Student: The target is a DUF2384 domain-containing protein from the Bacteroidota/Chlorobiota group, with the sequence: MNYASWDLSTAAAKISKGLPLRILTDIQKRLELSNTELAEAISIPVRTLARRRNEKRLSPTESERAWRIARLIDRAAEVLGGEEKARKWMKGPNYALGNVSPIEMAKTEPGTEIVEQLLGQIEHGIPV

The starting antibody Fv, numbered sequentially along each chain, is: VH: QVQLQQSGAELVRPGTSVKISCKASGYTFKKYFIGWVKQRPGHGLEWIGDINPGNGRINYNEKFKGKATLTADTSSSTAYMQLSSLTSEDSAVYFCATVGLALSYWGQGTTLTVSS VL: DIQMTQSSSSFSVSLGDRTTITCKASEDIIILLAWFQQKPGNAPRLLISGANKLQTGVPSRFSGSGSGKDYTLSITSLQTEDVATYYCQQMLRSPGTFGGGTKLEIK

Co-folded model of the target and the binder:
Amino acid sequence: MNYASWDLSTAAAKISKGLPLRILTDIQKRLELSNTELAEAISIPVRTLARRRNEKRLSPTESERAWRIARLIDRAAEVLGGEEKARKWMKGPNYALGNVSPIEMAKTEPGTEIVEQLLGQIEHGIPV
Amino acid sequence: QVQLQQSGAELVRPGTSVKISCKASGYTFKKYFIGWVKQRPGHGLEWIGDINPGNGRINYNEKFKGKATLTADTSSSTAYMQLSSLTSEDSAVYFCATVGLALSYWGQGTTLTVSS
Amino acid sequence: DIQMTQSSSSFSVSLGDRTTITCKASEDIIILLAWFQQKPGNAPRLLISGANKLQTGVPSRFSGSGSGKDYTLSITSLQTEDVATYYCQQMLRSPGTFGGGTKLEIK
């Protein structure tokens, strides 16, 4: 998938309309998550997730949370050199994050920004 | 350019404490952790710990818990390491460094000599 | 703790030769490994981060490779200024442990 390639104006427009449920299937498959783990990663109760299946689109708020995770997976795969490395990195405790996993950090927008900065450092080796 | 300037050499007696400073310039101080490294002849480089100046979070190497205390003062862009209950085993060169993925920028080192 | 092993403590190498320095982690560190150069009286200098990302100002004769547990620093066309001790360090998990160092000497 190519969620990291969206410029911010494109991402904002698509998120405002609500993303299709496919983004959740993509995240779940790429990170090998259970339904419970997926619900936690995007901060949606499991019951709400089941209801969205009938509605075929996420709300704008849910879409923004899903897009944050999806673009981090895309970025991690690019920077670390593959899907398997991205999955392991996203799910495992990380020293630079205080032994919190990137997926756990990404539950908030400030935490997502920290993970983005860390990936930038891995890619370029230079602090910003 | 990023610069870490450490305090000068220290000669101290066993059982005392010392506080080594590491003043940062050339970047946003809260952006990076400051890490501390010990080097003795024959022992290579040992990571002591690091501090996140942005939120005060500290990671210690278990070996140095109780020996080292890390602090940071954001108003002066200065990190500190206090070493307590000094023994001859604490005689070393101590470095500070900016921590991201790697230790990118290093201070010049502070030589500590613990002598009876 | 993740142990970092540099199996050779020193090498004697001729000017202009190619040499490699190895580093082995006790656990998978993905690619979160750095290489440092240290000359006597100086602080260590970061050469490579992320296993293979050459830092600004480091000559292109230096390169890094590896993933998982096994990593290599290569120096082609060795120069006199490359005489130093080289350390690896993992930064995946706290504590960020160093290898024991490998000293390069010129014959």

Tutor: Every structure and outcome here comes from computation, not from an assay.

Student: Heavy-chain Asp50, in CDR-H2, hydrogen-bonds to the target's Tyr95. Does D50V make predicted binding better or worse?

Tutor: Far worse, with no reliable pose. Valine cannot accept a hydrogen bond, so Tyr95 probably loses an important partner. The starting Fv remains the working design.

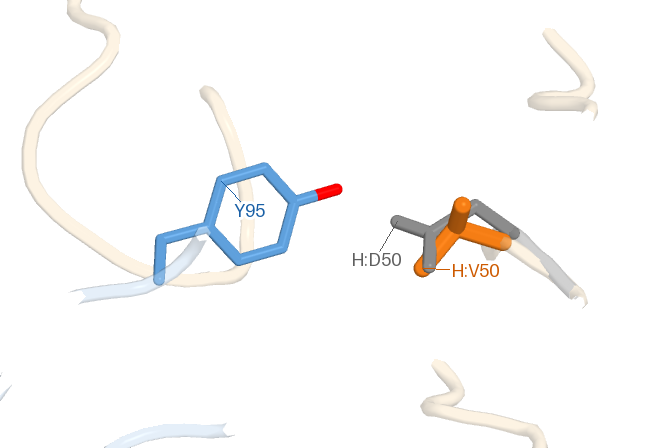
Heavy-chain D50V beside target Tyr95, with the old side chain gray, the new one orange and the target blue. Only one of the repeated predictions is pictured each time, with dashes for its possible hydrogen bonds; a bond that most other predictions lack is treated as absent in the text.

Student: Light-chain Leu92, in CDR-L3, makes a backbone-to-backbone hydrogen bond with target Tyr95. How does L92M rank against the working design?

Tutor: They look equivalent in the prediction, so leucine stays. The bond survives, and heavy-chain Val99 now touches Tyr95. Flexible methionine presumably fits without disturbing the backbone.

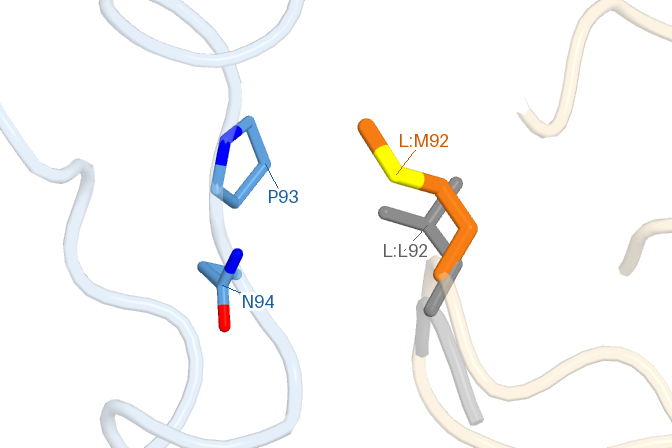
Light-chain L92M with target Pro93 and Asn94.

Student: Light-chain Asp28, in CDR-L1, forms a salt bridge with target Lys88. Does the D28Q mutant hold on more tightly?

Tutor: Seemingly not; its predicted grip loosens sharply and its placement becomes uncertain. Glutamine is polar but neutral, which suggests that the negative charge matters.

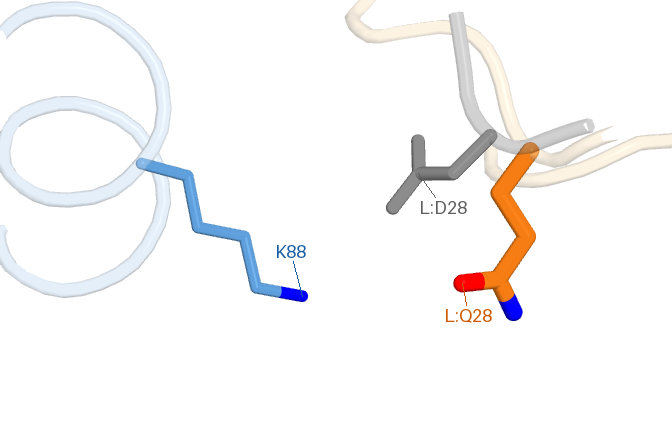
Light-chain D28Q with target Lys88.

Student: Heavy-chain Tyr105, in CDR-H3, only grazes target Pro127. Which way does binding move with Y105V?

Tutor: Nowhere; the prediction stays flat, and we keep tyrosine. Valine makes no lasting contact, so the ring seems dispensable. Elsewhere, heavy-chain Val99 meets Tyr95 and light-chain Lys53 bonds to the target's Glu123 backbone, while heavy-chain Tyr32 loses its bond to target Val128.

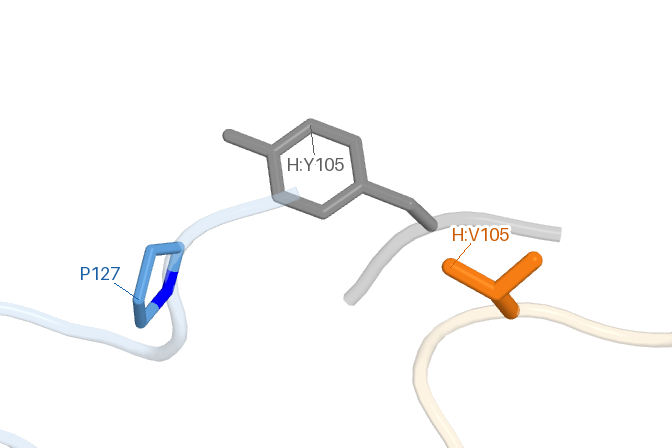
Heavy-chain Y105V with target Pro127.

Student: Light-chain Ile31, in CDR-L1, rests against target Leu80. Is I31S better or worse?

Tutor: Much worse in the model, which finds no convincing pose. Small, polar serine probably cannot cover this hydrophobic spot on the target's helix.

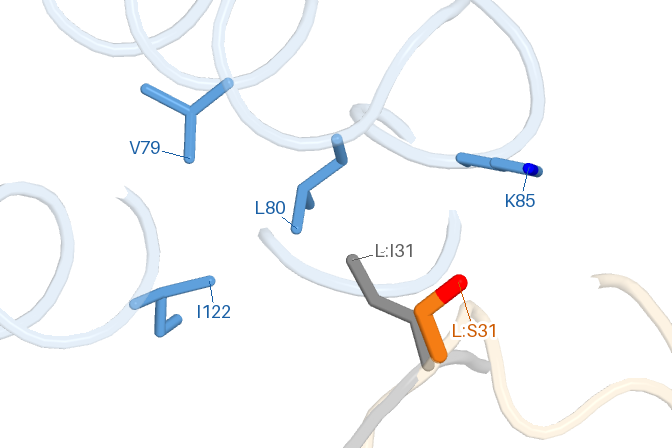
Light-chain I31S with target Val79, Leu80, Lys85 and Ile122.

Student: Heavy-chain Tyr32, in CDR-H1, lies against target Pro127 and Val128 and hydrogen-bonds to their backbone. Which binds more strongly, Y32D or the working design?

Tutor: Neither; they are predicted to be about equal, so the replacement is not kept. Aspartate only touches Val128. Heavy-chain Tyr105 also reaches Val128, and the Val99 and Lys53 contacts seen with Y105V reappear, perhaps compensating for the lost bonds.

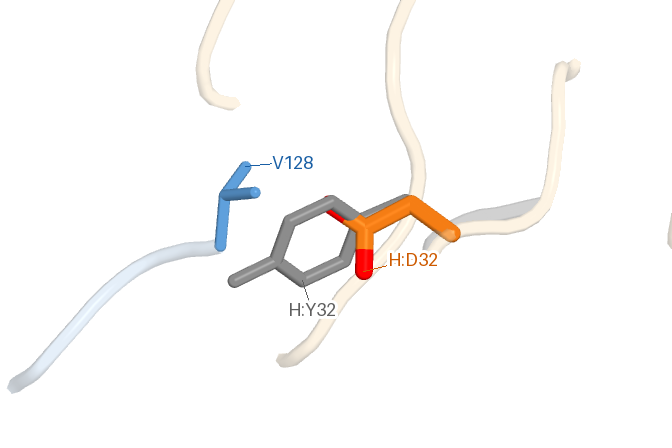
Heavy-chain Y32D with target Val128.

Student: Does light-chain D28L, replacing the aspartate paired with target Lys88, tighten the hold?

Tutor: Apparently not; the modelled hold is far weaker, with no dependable pose. Leucine is close to aspartate in size but uncharged, again pointing to the charge.

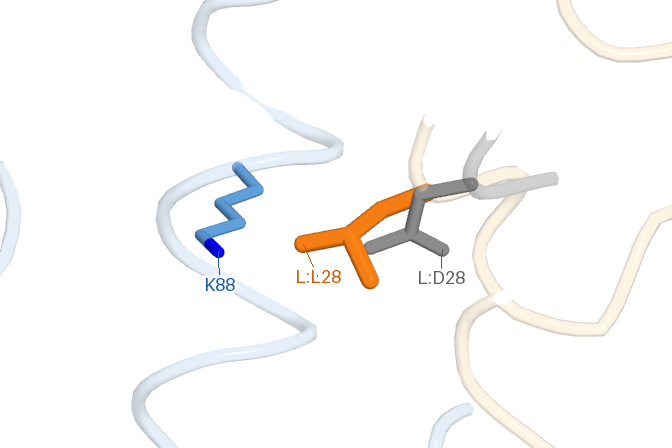
Light-chain D28L with target Lys88.

Student: Where does binding go with light-chain I31R, at the contact with target Leu80?

Tutor: Steeply downward in the prediction, and the pose is unresolved. Arginine brings a positive charge near target Lys85, but since serine also fares badly, the simpler inference is that this site needs a hydrophobic side chain.

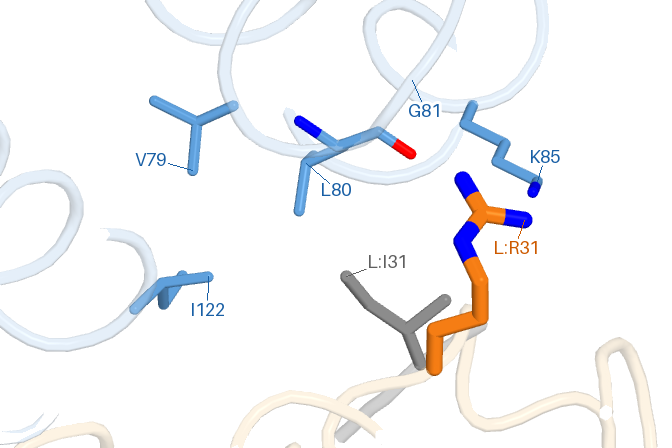
Light-chain I31R with target Val79, Leu80, Gly81, Lys85 and Ile122.

Student: Take heavy-chain Y32D with light-chain D28I, changing the residues that meet target Pro127, Val128 and Lys88. Better or worse?

Tutor: Far worse by prediction, without a trustworthy pose. Y32D alone is neutral, so losing the salt bridge is the likely cause.

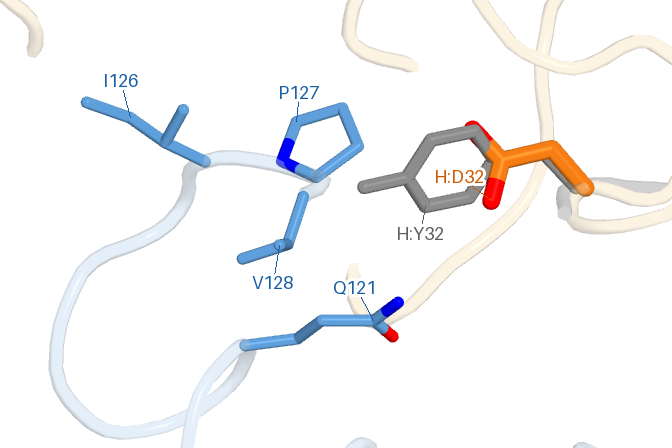
Heavy-chain Y32D with target Gln121, Ile126, Pro127 and Val128.

Student: Light-chain Ser94, in CDR-L3, sits against target Tyr95. Rank S94Y against the working design.

Tutor: The working design is predicted to bind much more strongly, and the mutant has no clear placement. A bulky ring may crowd the space Tyr95 needs.

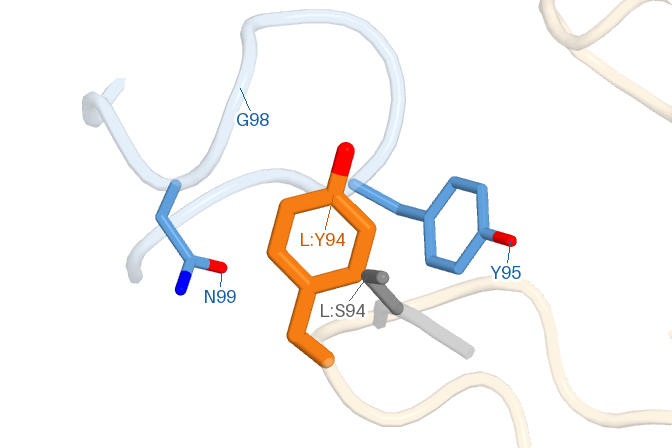
Light-chain S94Y with target Tyr95, Gly98 and Asn99.

Student: Light-chain Leu92 supplies that backbone bond to Tyr95. Does L92F grip more tightly?

Tutor: Seemingly not; the computed grip loosens greatly, leaving no credible pose. Methionine is tolerated here, so perhaps the rigid ring fits poorly beside the target's loop and displaces the backbone.

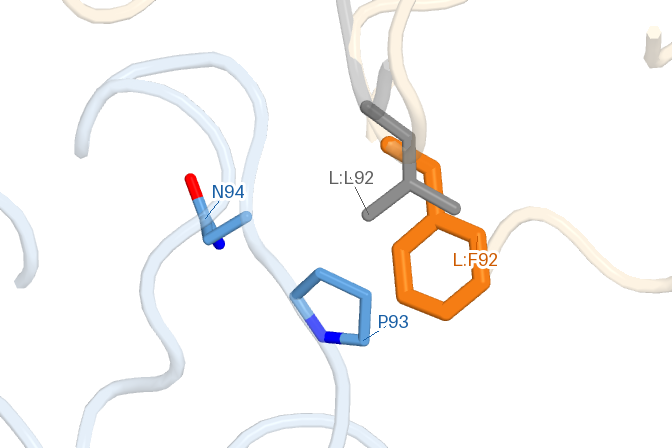
Light-chain L92F with target Pro93 and Asn94.

Student: Light-chain Gly96, in CDR-L3, has no lasting target contact. Which direction does binding take with G96A?

Tutor: Upward, the model predicts, and this becomes the working design. The new methyl group meets Tyr95, plausibly filling a small gap, and alanine may also steady the loop. The Val99 and Lys53 contacts appear and heavy-chain Tyr32 loses its bond to Val128, but those shifts also accompany the neutral Y105V.

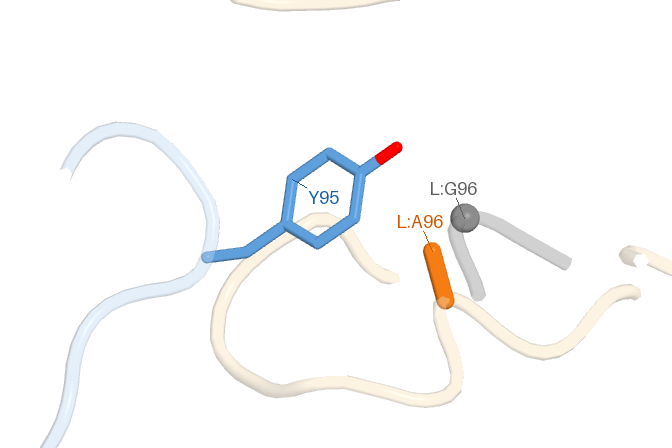
Light-chain G96A with target Tyr95.

Student: In this design, light-chain Ile30 touches target Leu80, Lys85 and Trp89, and light-chain Leu92 still bonds to Tyr95. Are I30L and L92I together better or worse?

Tutor: Far worse, as predicted, so both are dropped. Leu30 keeps Trp89 and gains Lys88 but leaves Leu80 and Lys85, while Ile92 retains the backbone bond. Heavy-chain Leu101 gains target Ile126, but heavy-chain Tyr32 stops packing against Val128 and light-chain Gln55 loses its bond to target Gly125. Altered branching may spoil the fit, though neither replacement can be singled out.

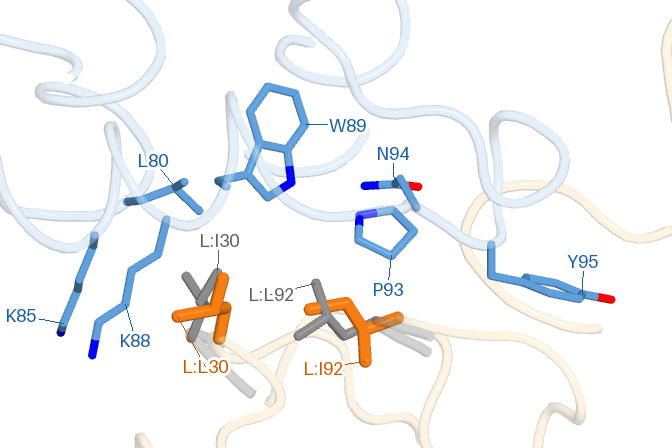
Light-chain I30L and L92I with target Leu80, Lys85, Lys88, Trp89, Pro93, Asn94 and Tyr95.

Student: In CDR-H3, heavy-chain Val99 touches target Tyr95 and Leu101 touches target Ile122. How does V99R with L101M rank against the working design?

Tutor: The mutant appears stronger in the prediction, and both replacements join G96A. Arg99 hydrogen-bonds to Tyr95 and lies against it and target Ala96, while Met101 covers target Gln121 and Ile122. Longer side chains may reach the target better, but the credit cannot be divided.

The gain comes despite heavy-chain Asp50 no longer packing against Tyr95 and light-chain Arg93 approaching the like-charged Lys88. Light-chain Asp28 also trades its salt bridge for a backbone hydrogen bond to that lysine.

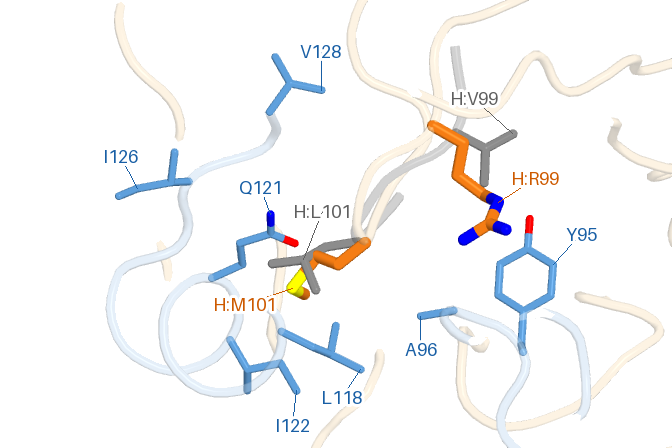
Heavy-chain V99R and L101M with target Tyr95, Ala96, Leu118, Gln121, Ile122, Ile126 and Val128.

Student: So light-chain Asp28 now bonds through its backbone, and heavy-chain Thr98, in CDR-H3, has no regular target contact. Does heavy-chain T98Y with light-chain D28I hold more tightly?

Tutor: Seemingly not; the predicted hold weakens drastically and no pose is convincing. That matches every other loss of Asp28, although a bulky Tyr98 could also disturb its loop.

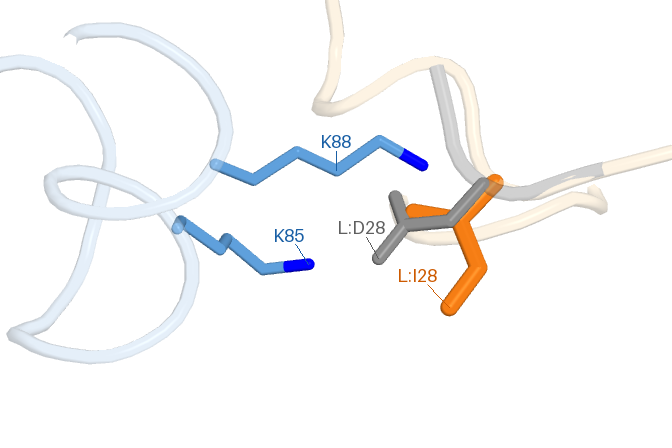
Light-chain D28I with target Lys85 and Lys88.

Student: Heavy-chain Leu103, in CDR-H3, makes no consistent target contact. Which way does L103I move binding?

Tutor: Upward in the model, so it enters the working design. Isoleucine makes no consistent contact either, but light-chain Leu46 now meets target Pro127 and light-chain Arg93 meets target Gly92. The effect may be indirect, through loop shape; the contacts do not settle it.

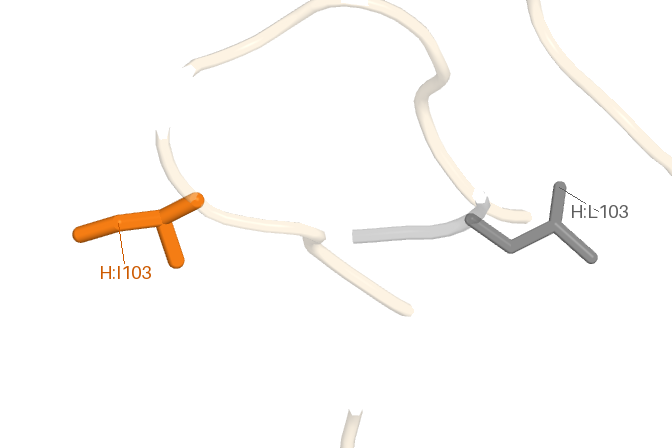
Heavy-chain L103I, with no target residue close enough to be drawn.

Student: Heavy-chain Ala102, in the same loop, just brushes target Ile126 and Pro127. Is A102S better or worse?

Tutor: Predicted binding is worse, so alanine stays. Serine gains a backbone-to-backbone hydrogen bond with Pro127, which does not explain the decline. Its hydroxyl may be poorly suited to these nonpolar neighbours.

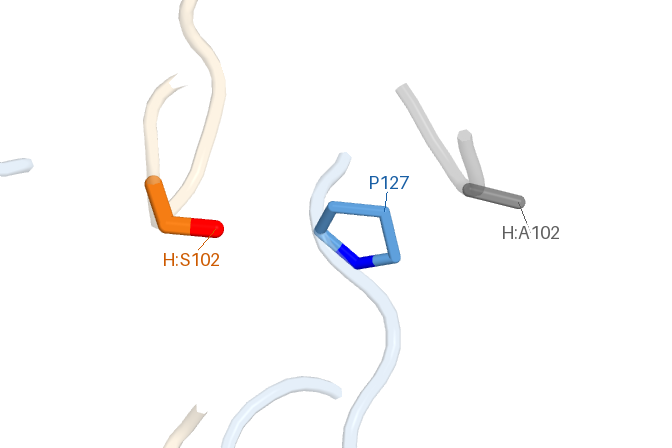
Heavy-chain A102S with target Pro127.

Student: Which design is best overall?

Tutor: The one with light-chain G96A and heavy-chain V99R, L101M and L103I. It is predicted to bind far better than the start, with a confidently modelled interface. Its sequence is: VH: QVQLQQSGAELVRPGTSVKISCKASGYTFKKYFIGWVKQRPGHGLEWIGDINPGNGRINYNEKFKGKATLTADTSSSTAYMQLSSLTSEDSAVYFCATRGMAISYWGQGTTLTVSS VL: DIQMTQSSSSFSVSLGDRTTITCKASEDIIILLAWFQQKPGNAPRLLISGANKLQTGVPSRFSGSGSGKDYTLSITSLQTEDVATYYCQQMLRSPATFGGGTKLEIK

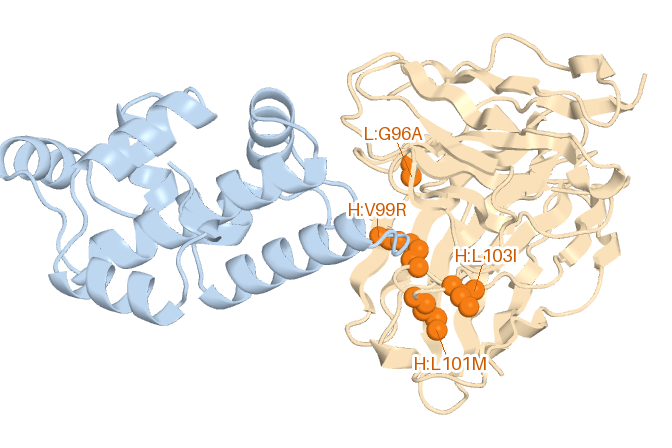
The final complex, with the target pale blue, the binder pale orange and the side chains that differ from the start as orange spheres.

Student: What does this target want from a binder?

Tutor: The predictions favor a snug pocket around target Tyr95. Heavy-chain Trp47, Asp50 and Arg99 supply hydrogen bonds, light-chain Met91 and a small Ala96 supply packing, and light-chain position 92, with leucine or methionine, supplies a backbone bond.

On the target's helices, they favor hydrophobic side chains: light-chain Ile30 and Ile31 against Leu80, with Ile30 also reaching Trp89, and light-chain Leu32 against Ile122. Target Lys88 calls for the negative charge of light-chain Asp28, whose salt bridge is present again in the final design.

The target's tail, Gly125 to Val128, is held largely through its backbone, by heavy-chain Arg99 and Gly100 and light-chain Ser49 and Gln55. Heavy-chain positions 32 and 105 appear more forgiving.

The predictions argue against neutral residues at light-chain 28, polar or charged ones at light-chain 31, aromatic rings at light-chain 92 or 94, valine at heavy-chain 50 and serine at heavy-chain 102.